# Mutating a minibinder against a Bacillaceae sporulation protein

An exposed stretch of β-strands poses an awkward chemical problem. On this sporulation protein from Bacillaceae, the site mixes acidic side chains and small hydroxyl groups with an arginine and a few hydrophobic residues. Its polar groups are already comfortable in water, so a binder has to replace the hydrogen bonds it disrupts while fitting closely around the nonpolar ones.

Target sequence: MMLKDYLTKMKIGLPKTMVHLDRDVYVAGSVINGTIEIKGGLIKNKIKRYDIDLISTDTHDSIEETLNSHSVFCSLECCPNQTGKISFLLNVPDDIQHISNDFFNYSLSINIDFGNANNITQNVPILIDRH

Starting minibinder, 84 residues: GKIDFEVGDLLIKADVADNPNILPGEIFAEVFIYRDGKRVNKLVIYKDENGDTIVTLTGQKVDVKVKDSDSVEEIVKKVLKALN

The two are predicted to dock like this:
Amino acid sequence: MMLKDYLTKMKIGLPKTMVHLDRDVYVAGSVINGTIEIKGGLIKNKIKRYDIDLISTDTHDSIEETLNSHSVFCSLECCPNQTGKISFLLNVPDDIQHISNDFFNYSLSINIDFGNANNITQNVPILIDRH
Amino acid sequence: GKIDFEVGDLLIKADVADNPNILPGEIFAEVFIYRDGKRVNKLVIYKDENGDTIVTLTGQKVDVKVKDSDSVEEIVKKVLKALN
């Protein structure tokens, strides 16, 4: 195991991510338009796959549901001292429950996979209005 | 299409492509695995450039032999057995 592999396996020096969304609030049937900024880490990495998943969590019992999922296989280089961008679109299903209550939280679960069991996961809370 | 089934204490929800003619690089199925209401795994099943069916977890391929006649349920069971 080379030194760089050891550091990456410990999650030290992995790239850092920041997610930007086009809106503060979404509605059922709308489209989430986002950008993932990826700041290069200590070593060169190659992104092999990324996932953008829309998750609902029932606040009463914490039961989760994946409402939609977008997975992309790729070969994108992520070099030190560089910032990359990934743009994505994800549909908000139009059949989200319209019951008048505050029982659901929504988030994007973003995963970026560098291979060899190395990945970054980021959870981004979002607001989905019933209207 | 969407299918739901259980394996032991796991709830499996799969979104399977409606078109049986999946081109190389295309996703055949996305599989979400829940235990006690929490998502504990996600599998992506796709065709590689050689036409082989590849099953992936986050960060790795799963070494499972997939036949063209295997259903998503059969593939998931093979994966879960291989992960034991």

All structures and binding effects here were computed, and however believable they seem, none was measured. Each candidate added one mutation to the working design, the best sequence up to that point, and was compared with it.

## K13I

Replacing Lys13 with isoleucine in the binder's second strand sharply reduced predicted binding. The lysine had no steady contact with the target, yet the mutant could not be placed confidently against it. The contacts did not explain this loss, and Lys13 stayed.

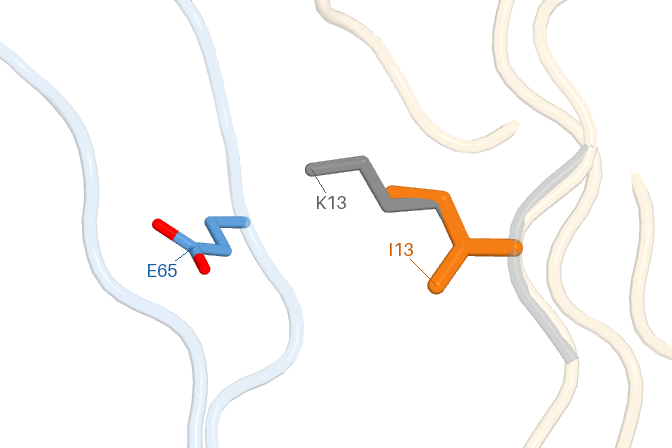
K13I laid onto the earlier design's pose near target Glu65, with the old side chain gray, the new one orange and the target blue. The close-ups each come from a single predicted structure, whose polar contacts are dashed; only those that persist from model to model count as bonds in the text.

## E30H

Predicted binding improved when Glu30, in the binder's third strand, became histidine. Glutamate had hydrogen-bonded to target Ser69 and Ser71; histidine kept the bond to Ser71 and rested against Ser69. An unfavorable approach between the positive charges of binder Lys42 and target Arg49 also disappeared. Removing a negative charge near an acidic surface may have mattered more than adding the ring. E30H entered the working design.

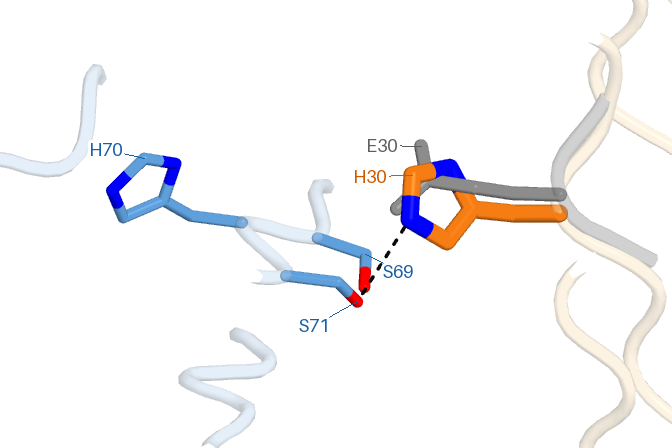
E30H beside target Ser69, His70 and Ser71.

## Y34Q

Glutamine in place of Tyr34, also in the binder's third strand, greatly reduced predicted binding. Tyrosine had lain against target Glu64 and Glu65 and hydrogen-bonded to the backbone and side chain of Thr66. With glutamine, no reliable binding arrangement emerged. Its flexible amide probably could not replace a broad ring holding a hydroxyl in position, and the tyrosine was retained.

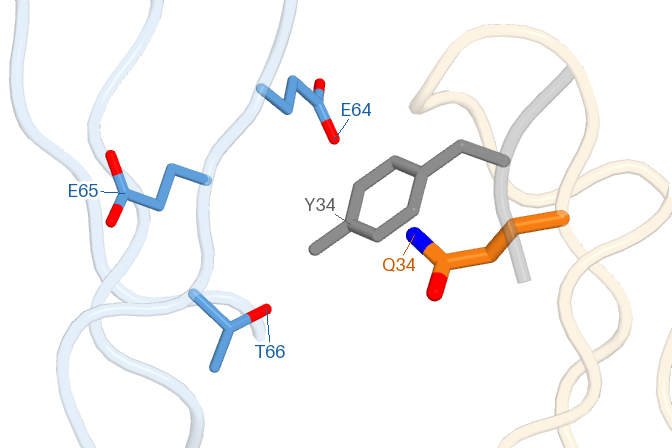
Y34Q with target Glu64, Glu65 and Thr66.

## R39N

The candidate with asparagine at Arg39, in the binder's fourth strand, showed much reduced predicted binding. Arginine had pressed against target Asp53 and formed a salt bridge with it, while hydrogen-bonding to Thr66 and, through its backbone, to Glu64. The mutant's position on the target was uncertain. A short, polar side chain may have supplied neither arginine's reach nor its hydrocarbon surface. Arg39 stayed.

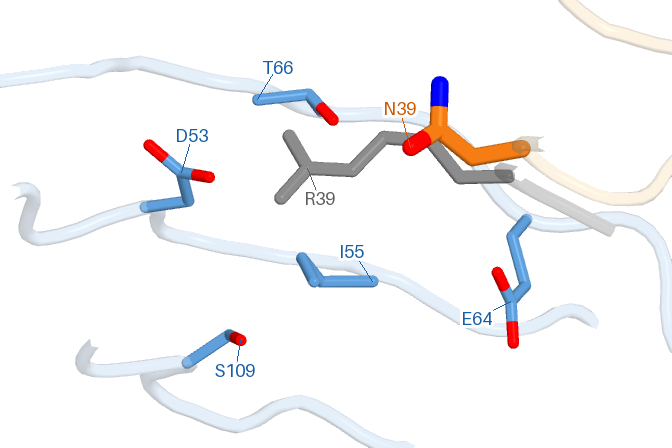
R39N among target Asp53, Ile55, Glu64, Thr66 and Ser109.

## P20T

Changing the binder's loop residue Pro20 to threonine left predicted binding essentially unchanged. Neither residue made lasting contact with the target, and proline's backbone rigidity seemed dispensable here. The mutation was not carried forward.

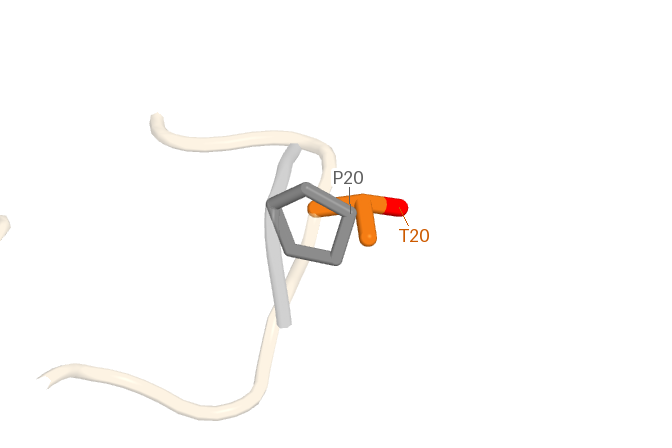
P20T, with no target residue close enough to draw.

## Q60I

Isoleucine at the binder's loop position Gln60 reduced predicted binding. Glutamine had only grazed target Ala117, whereas isoleucine sat firmly against it, and binder His30 gained contact with target Ser71. These added contacts did not explain the decline, though a branched hydrophobic residue may have suited the loop poorly. Gln60 was kept.

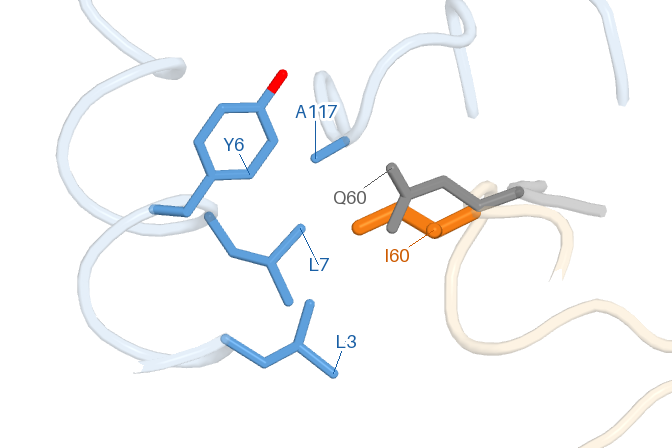
Q60I near target Leu3, Tyr6, Leu7 and Ala117.

## T58Q

In the same binder loop, mutating Thr58 to glutamine reduced predicted binding. Threonine had nestled against target Asn119, but glutamine only brushed Asn119 and Arg49. The longer side chain apparently fitted less well than the compact one, so the working design did not change.

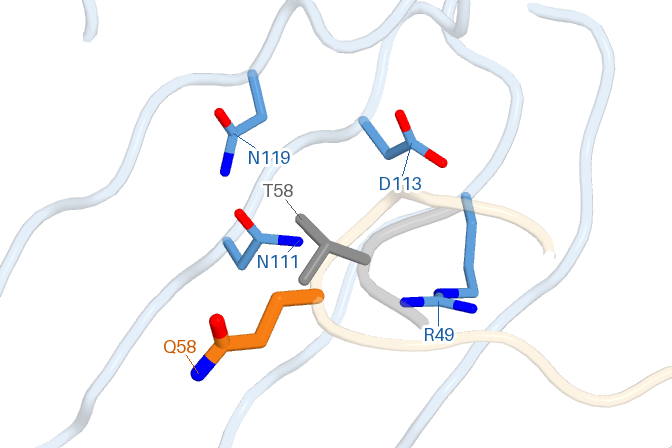
T58Q with target Arg49, Asn111, Asp113 and Asn119.

## T56S

Trimming Thr56 to serine in the binder's fifth strand greatly improved predicted binding. Serine preserved threonine's hydrogen bond to target Arg49, added a backbone hydrogen bond to that residue and settled against Phe73. Elsewhere, binder Lys42 gained close contact with target Asp51, the backbone of binder Gln60 bonded to target Lys48, and binder Lys61 met target Ala117.

Serine is threonine without its methyl group, and losing that branch may have let the strand and adjoining loop seat more closely. T56S joined E30H in the working design.

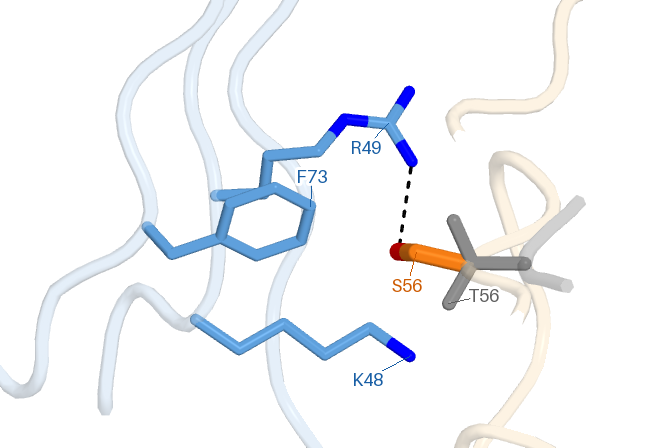
T56S beside target Lys48, Arg49 and Phe73.

## D4A

Predicted binding was about the same with alanine replacing Asp4 in the binder's first strand. Neither side chain engaged the target consistently. A new contact between binder Lys38 and target Ser62 brought no evident benefit, and the candidate was set aside.

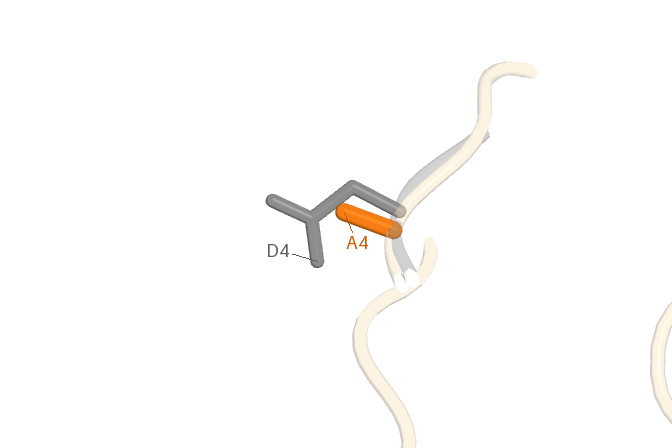
D4A, with no target residue within drawing distance.

## R39I

Isoleucine at the binder's Arg39 left predicted binding roughly unchanged. The salt bridge to target Asp53 and the hydrogen bond to Thr66 vanished, but isoleucine leaned on Ile55 and Glu64 and kept the backbone bond to Glu64. Binder Phe32 gained contact with target Asp53, while binder Tyr34 and Thr58 lost some packing.

Set beside R39N, this suggested that nonpolar contact could compensate for arginine's polar interactions, an option asparagine lacked. With no net gain, arginine remained.

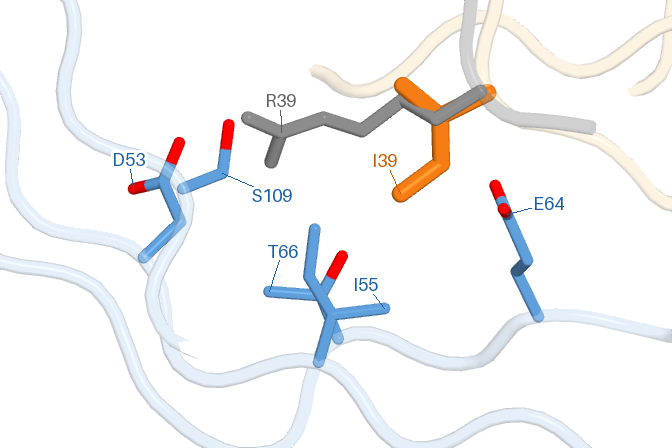
R39I among target Asp53, Ile55, Glu64, Thr66 and Ser109.

## D63W

Swapping the binder's loop residue Asp63 for tryptophan made no appreciable difference to predicted binding. A salt bridge with target Lys48 gave way to packing against Lys48 and Phe73, and binder Gln60 lost its backbone bond to that lysine. The gains and losses appeared to cancel, and the mutation was not adopted.

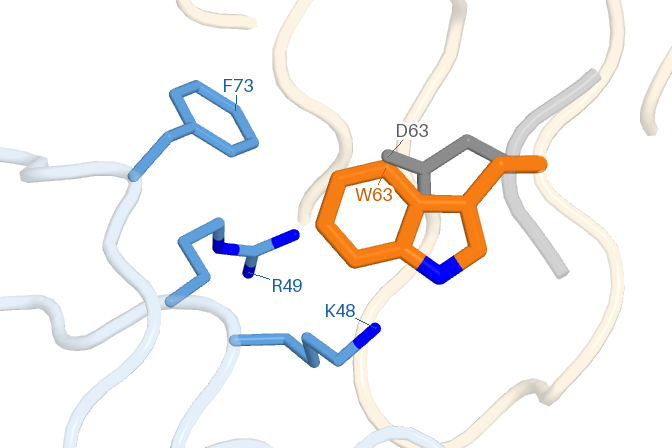
D63W near target Lys48, Arg49 and Phe73.

## I54K

Lysine in place of Ile54, in the binder's fifth strand, improved predicted binding. Neither residue touched the target steadily, and binder Thr58, Gln60 and Lys61 lost their respective contacts with target Asn119, Lys48 and Ala117. The contacts therefore offered no explanation, although extra positive charge might have complemented the acidic site from a distance. I54K was added to the working design.

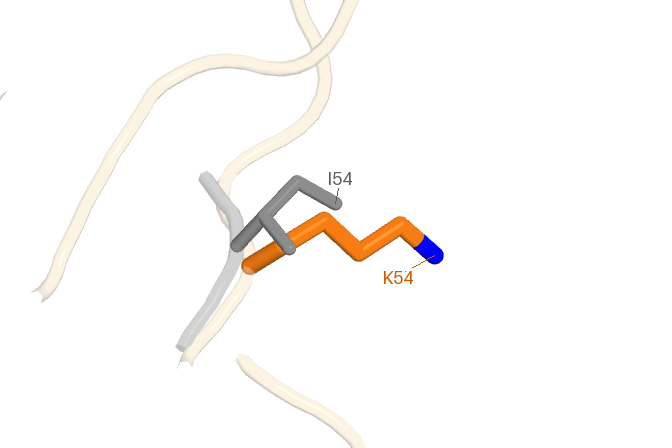
I54K, with no target residue near enough to show.

## V44A

Predicted binding was strongly reduced when Val44, in the binder's fourth strand, shrank to alanine. Valine had fitted against target Arg49 and Phe73, which alanine scarcely reached. Binder Lys42 also came near the like charge of target Arg49, and binder His30 lost contact with target Ser69. The missing methyl groups probably left a poorly filled gap. Val44 stayed.

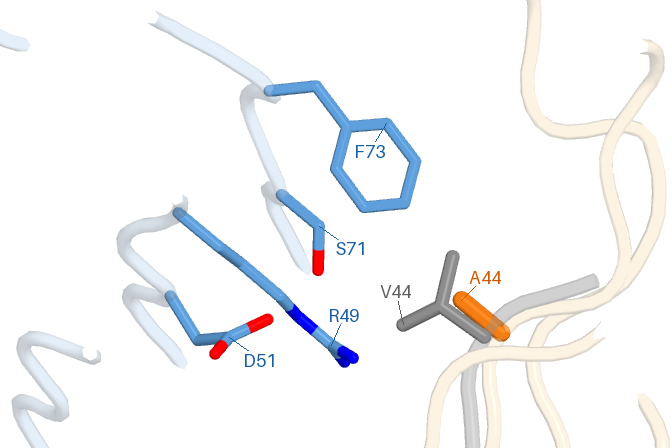
V44A with target Arg49, Asp51, Ser71 and Phe73.

## V44L

Enlarging the same valine to leucine left predicted binding about level. Leucine maintained contact with target Arg49 and Phe73 and extended to Ser71, while binder Lys61 met target Asn116. However, binder His30 lost its contacts with target Ser69 and Ser71, and binder Lys42 again approached target Arg49. The position seemed to need hydrophobic bulk, of which valine already supplied enough. Leucine was not kept.

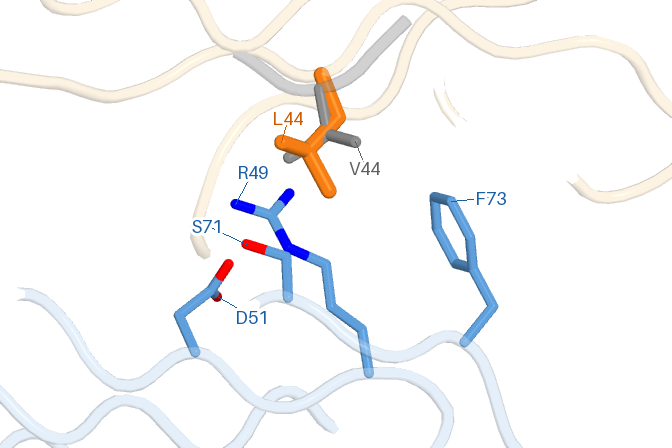
V44L with target Arg49, Asp51, Ser71 and Phe73.

## G37K

The candidate carrying lysine at the binder's loop residue Gly37 showed little change in predicted binding. The backbone-to-backbone hydrogen bond with target Glu64 survived, and lysine added contact with target Ile63 and a bond to the backbone of Asp61. The cost of ordering a flexible side chain may have offset these additions. Glycine remained.

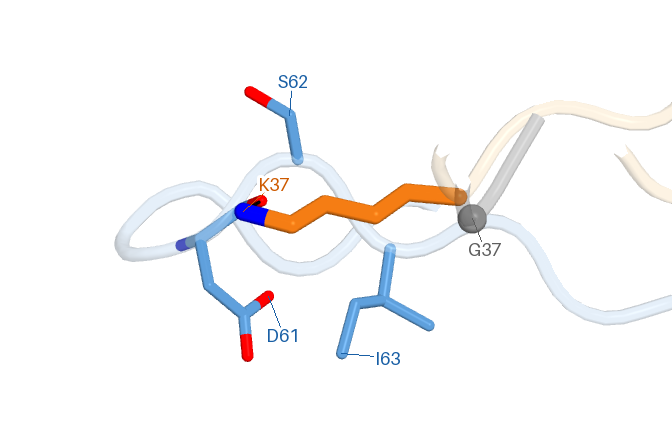
G37K beside target Asp61, Ser62 and Ile63.

## T58Y

Tyrosine at the binder's Thr58 reduced predicted binding severely. In the working design, threonine now hydrogen-bonded to target Arg49. Tyrosine instead lay against Arg49, Asp51 and Asn111 and bonded to Asp53, while binder Lys42 lost its packing with target Asp51 and came close to target Arg49.

The ring may have intruded on the acidic patch that served this lysine. As with glutamine, a larger residue fared worse, and Thr58 was retained.

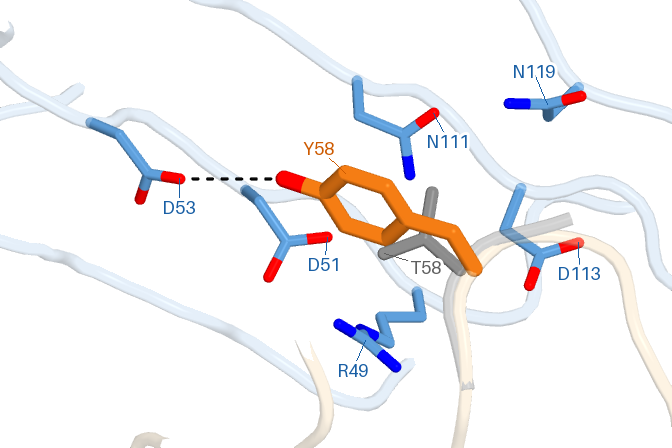
T58Y among target Arg49, Asp51, Asp53, Asn111, Asp113 and Asn119.

## H30S

Predicted binding held steady when the binder's His30 became serine. Histidine had touched target Ser69 and hydrogen-bonded to Ser71, whereas serine made no persistent contact. This supported the inference that E30H had helped mainly by removing glutamate. Histidine stayed in the working design.

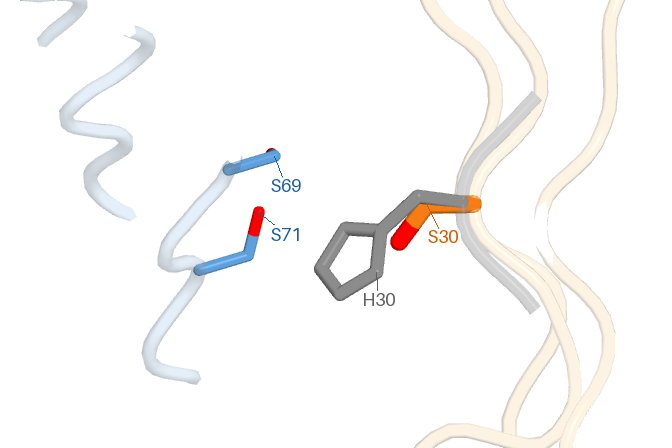
H30S near target Ser69 and Ser71.

## H30F

Phenylalanine at the binder's His30 brought a large reduction in predicted binding. Its ring rested against target Ser69 and Ser71 but could not make histidine's hydrogen bond. Because serine had given up that bond without penalty, the likelier problem was a bulky nonpolar group covering hydroxyls while offering them no partner. The candidate was dropped.

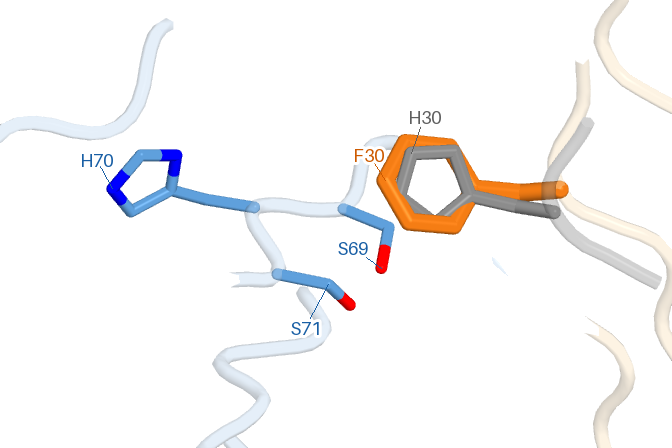
H30F beside target Ser69, His70 and Ser71.

## The final design: E30H, I54K and T56S

The best design overall combined E30H, I54K and T56S. Its predicted binding was greatly improved over the start, and its interface was modelled with confidence.

Final sequence: GKIDFEVGDLLIKADVADNPNILPGEIFAHVFIYRDGKRVNKLVIYKDENGDTKVSLTGQKVDVKVKDSDSVEEIVKKVLKALN

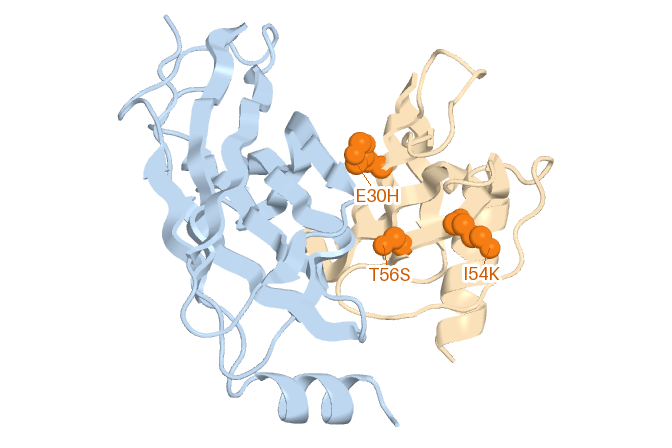
The final complex, with the target pale blue, the binder pale orange and the side chains changed by E30H, I54K and T56S as orange spheres.

## What this target wants from a binder

The predictions favored an interface carried by the binder's third, fourth and fifth strands. On one side, binder Tyr34 supplied a ring and a hydroxyl to target Glu64, Glu65 and Thr66, supported by binder Phe32 and by backbone bonds from positions 37 and 39. Position 39 accepted arginine or isoleucine, but not asparagine. In the middle, binder Lys42 paired with target Asp51 and Asp53, although no mutation tested it directly.

Around target Arg49 and Phe73, the favored binder residues were valine or leucine at 44, a small serine at 56 and a compact threonine at 58, with Ile27 and Tyr46 also covering the target's ring. Binder position 30 did best with histidine or serine, and position 54 preferred lysine to isoleucine despite lacking a steady contact.

The predictions argued against shrinking binder position 44, enlarging 58, trading the ring at 34 for glutamine, placing glutamate or phenylalanine at 30, or putting isoleucine at 13 or 60. Extra contacts alone often brought no predicted benefit, and the results favored side chains whose size and polarity matched the surface opposite them.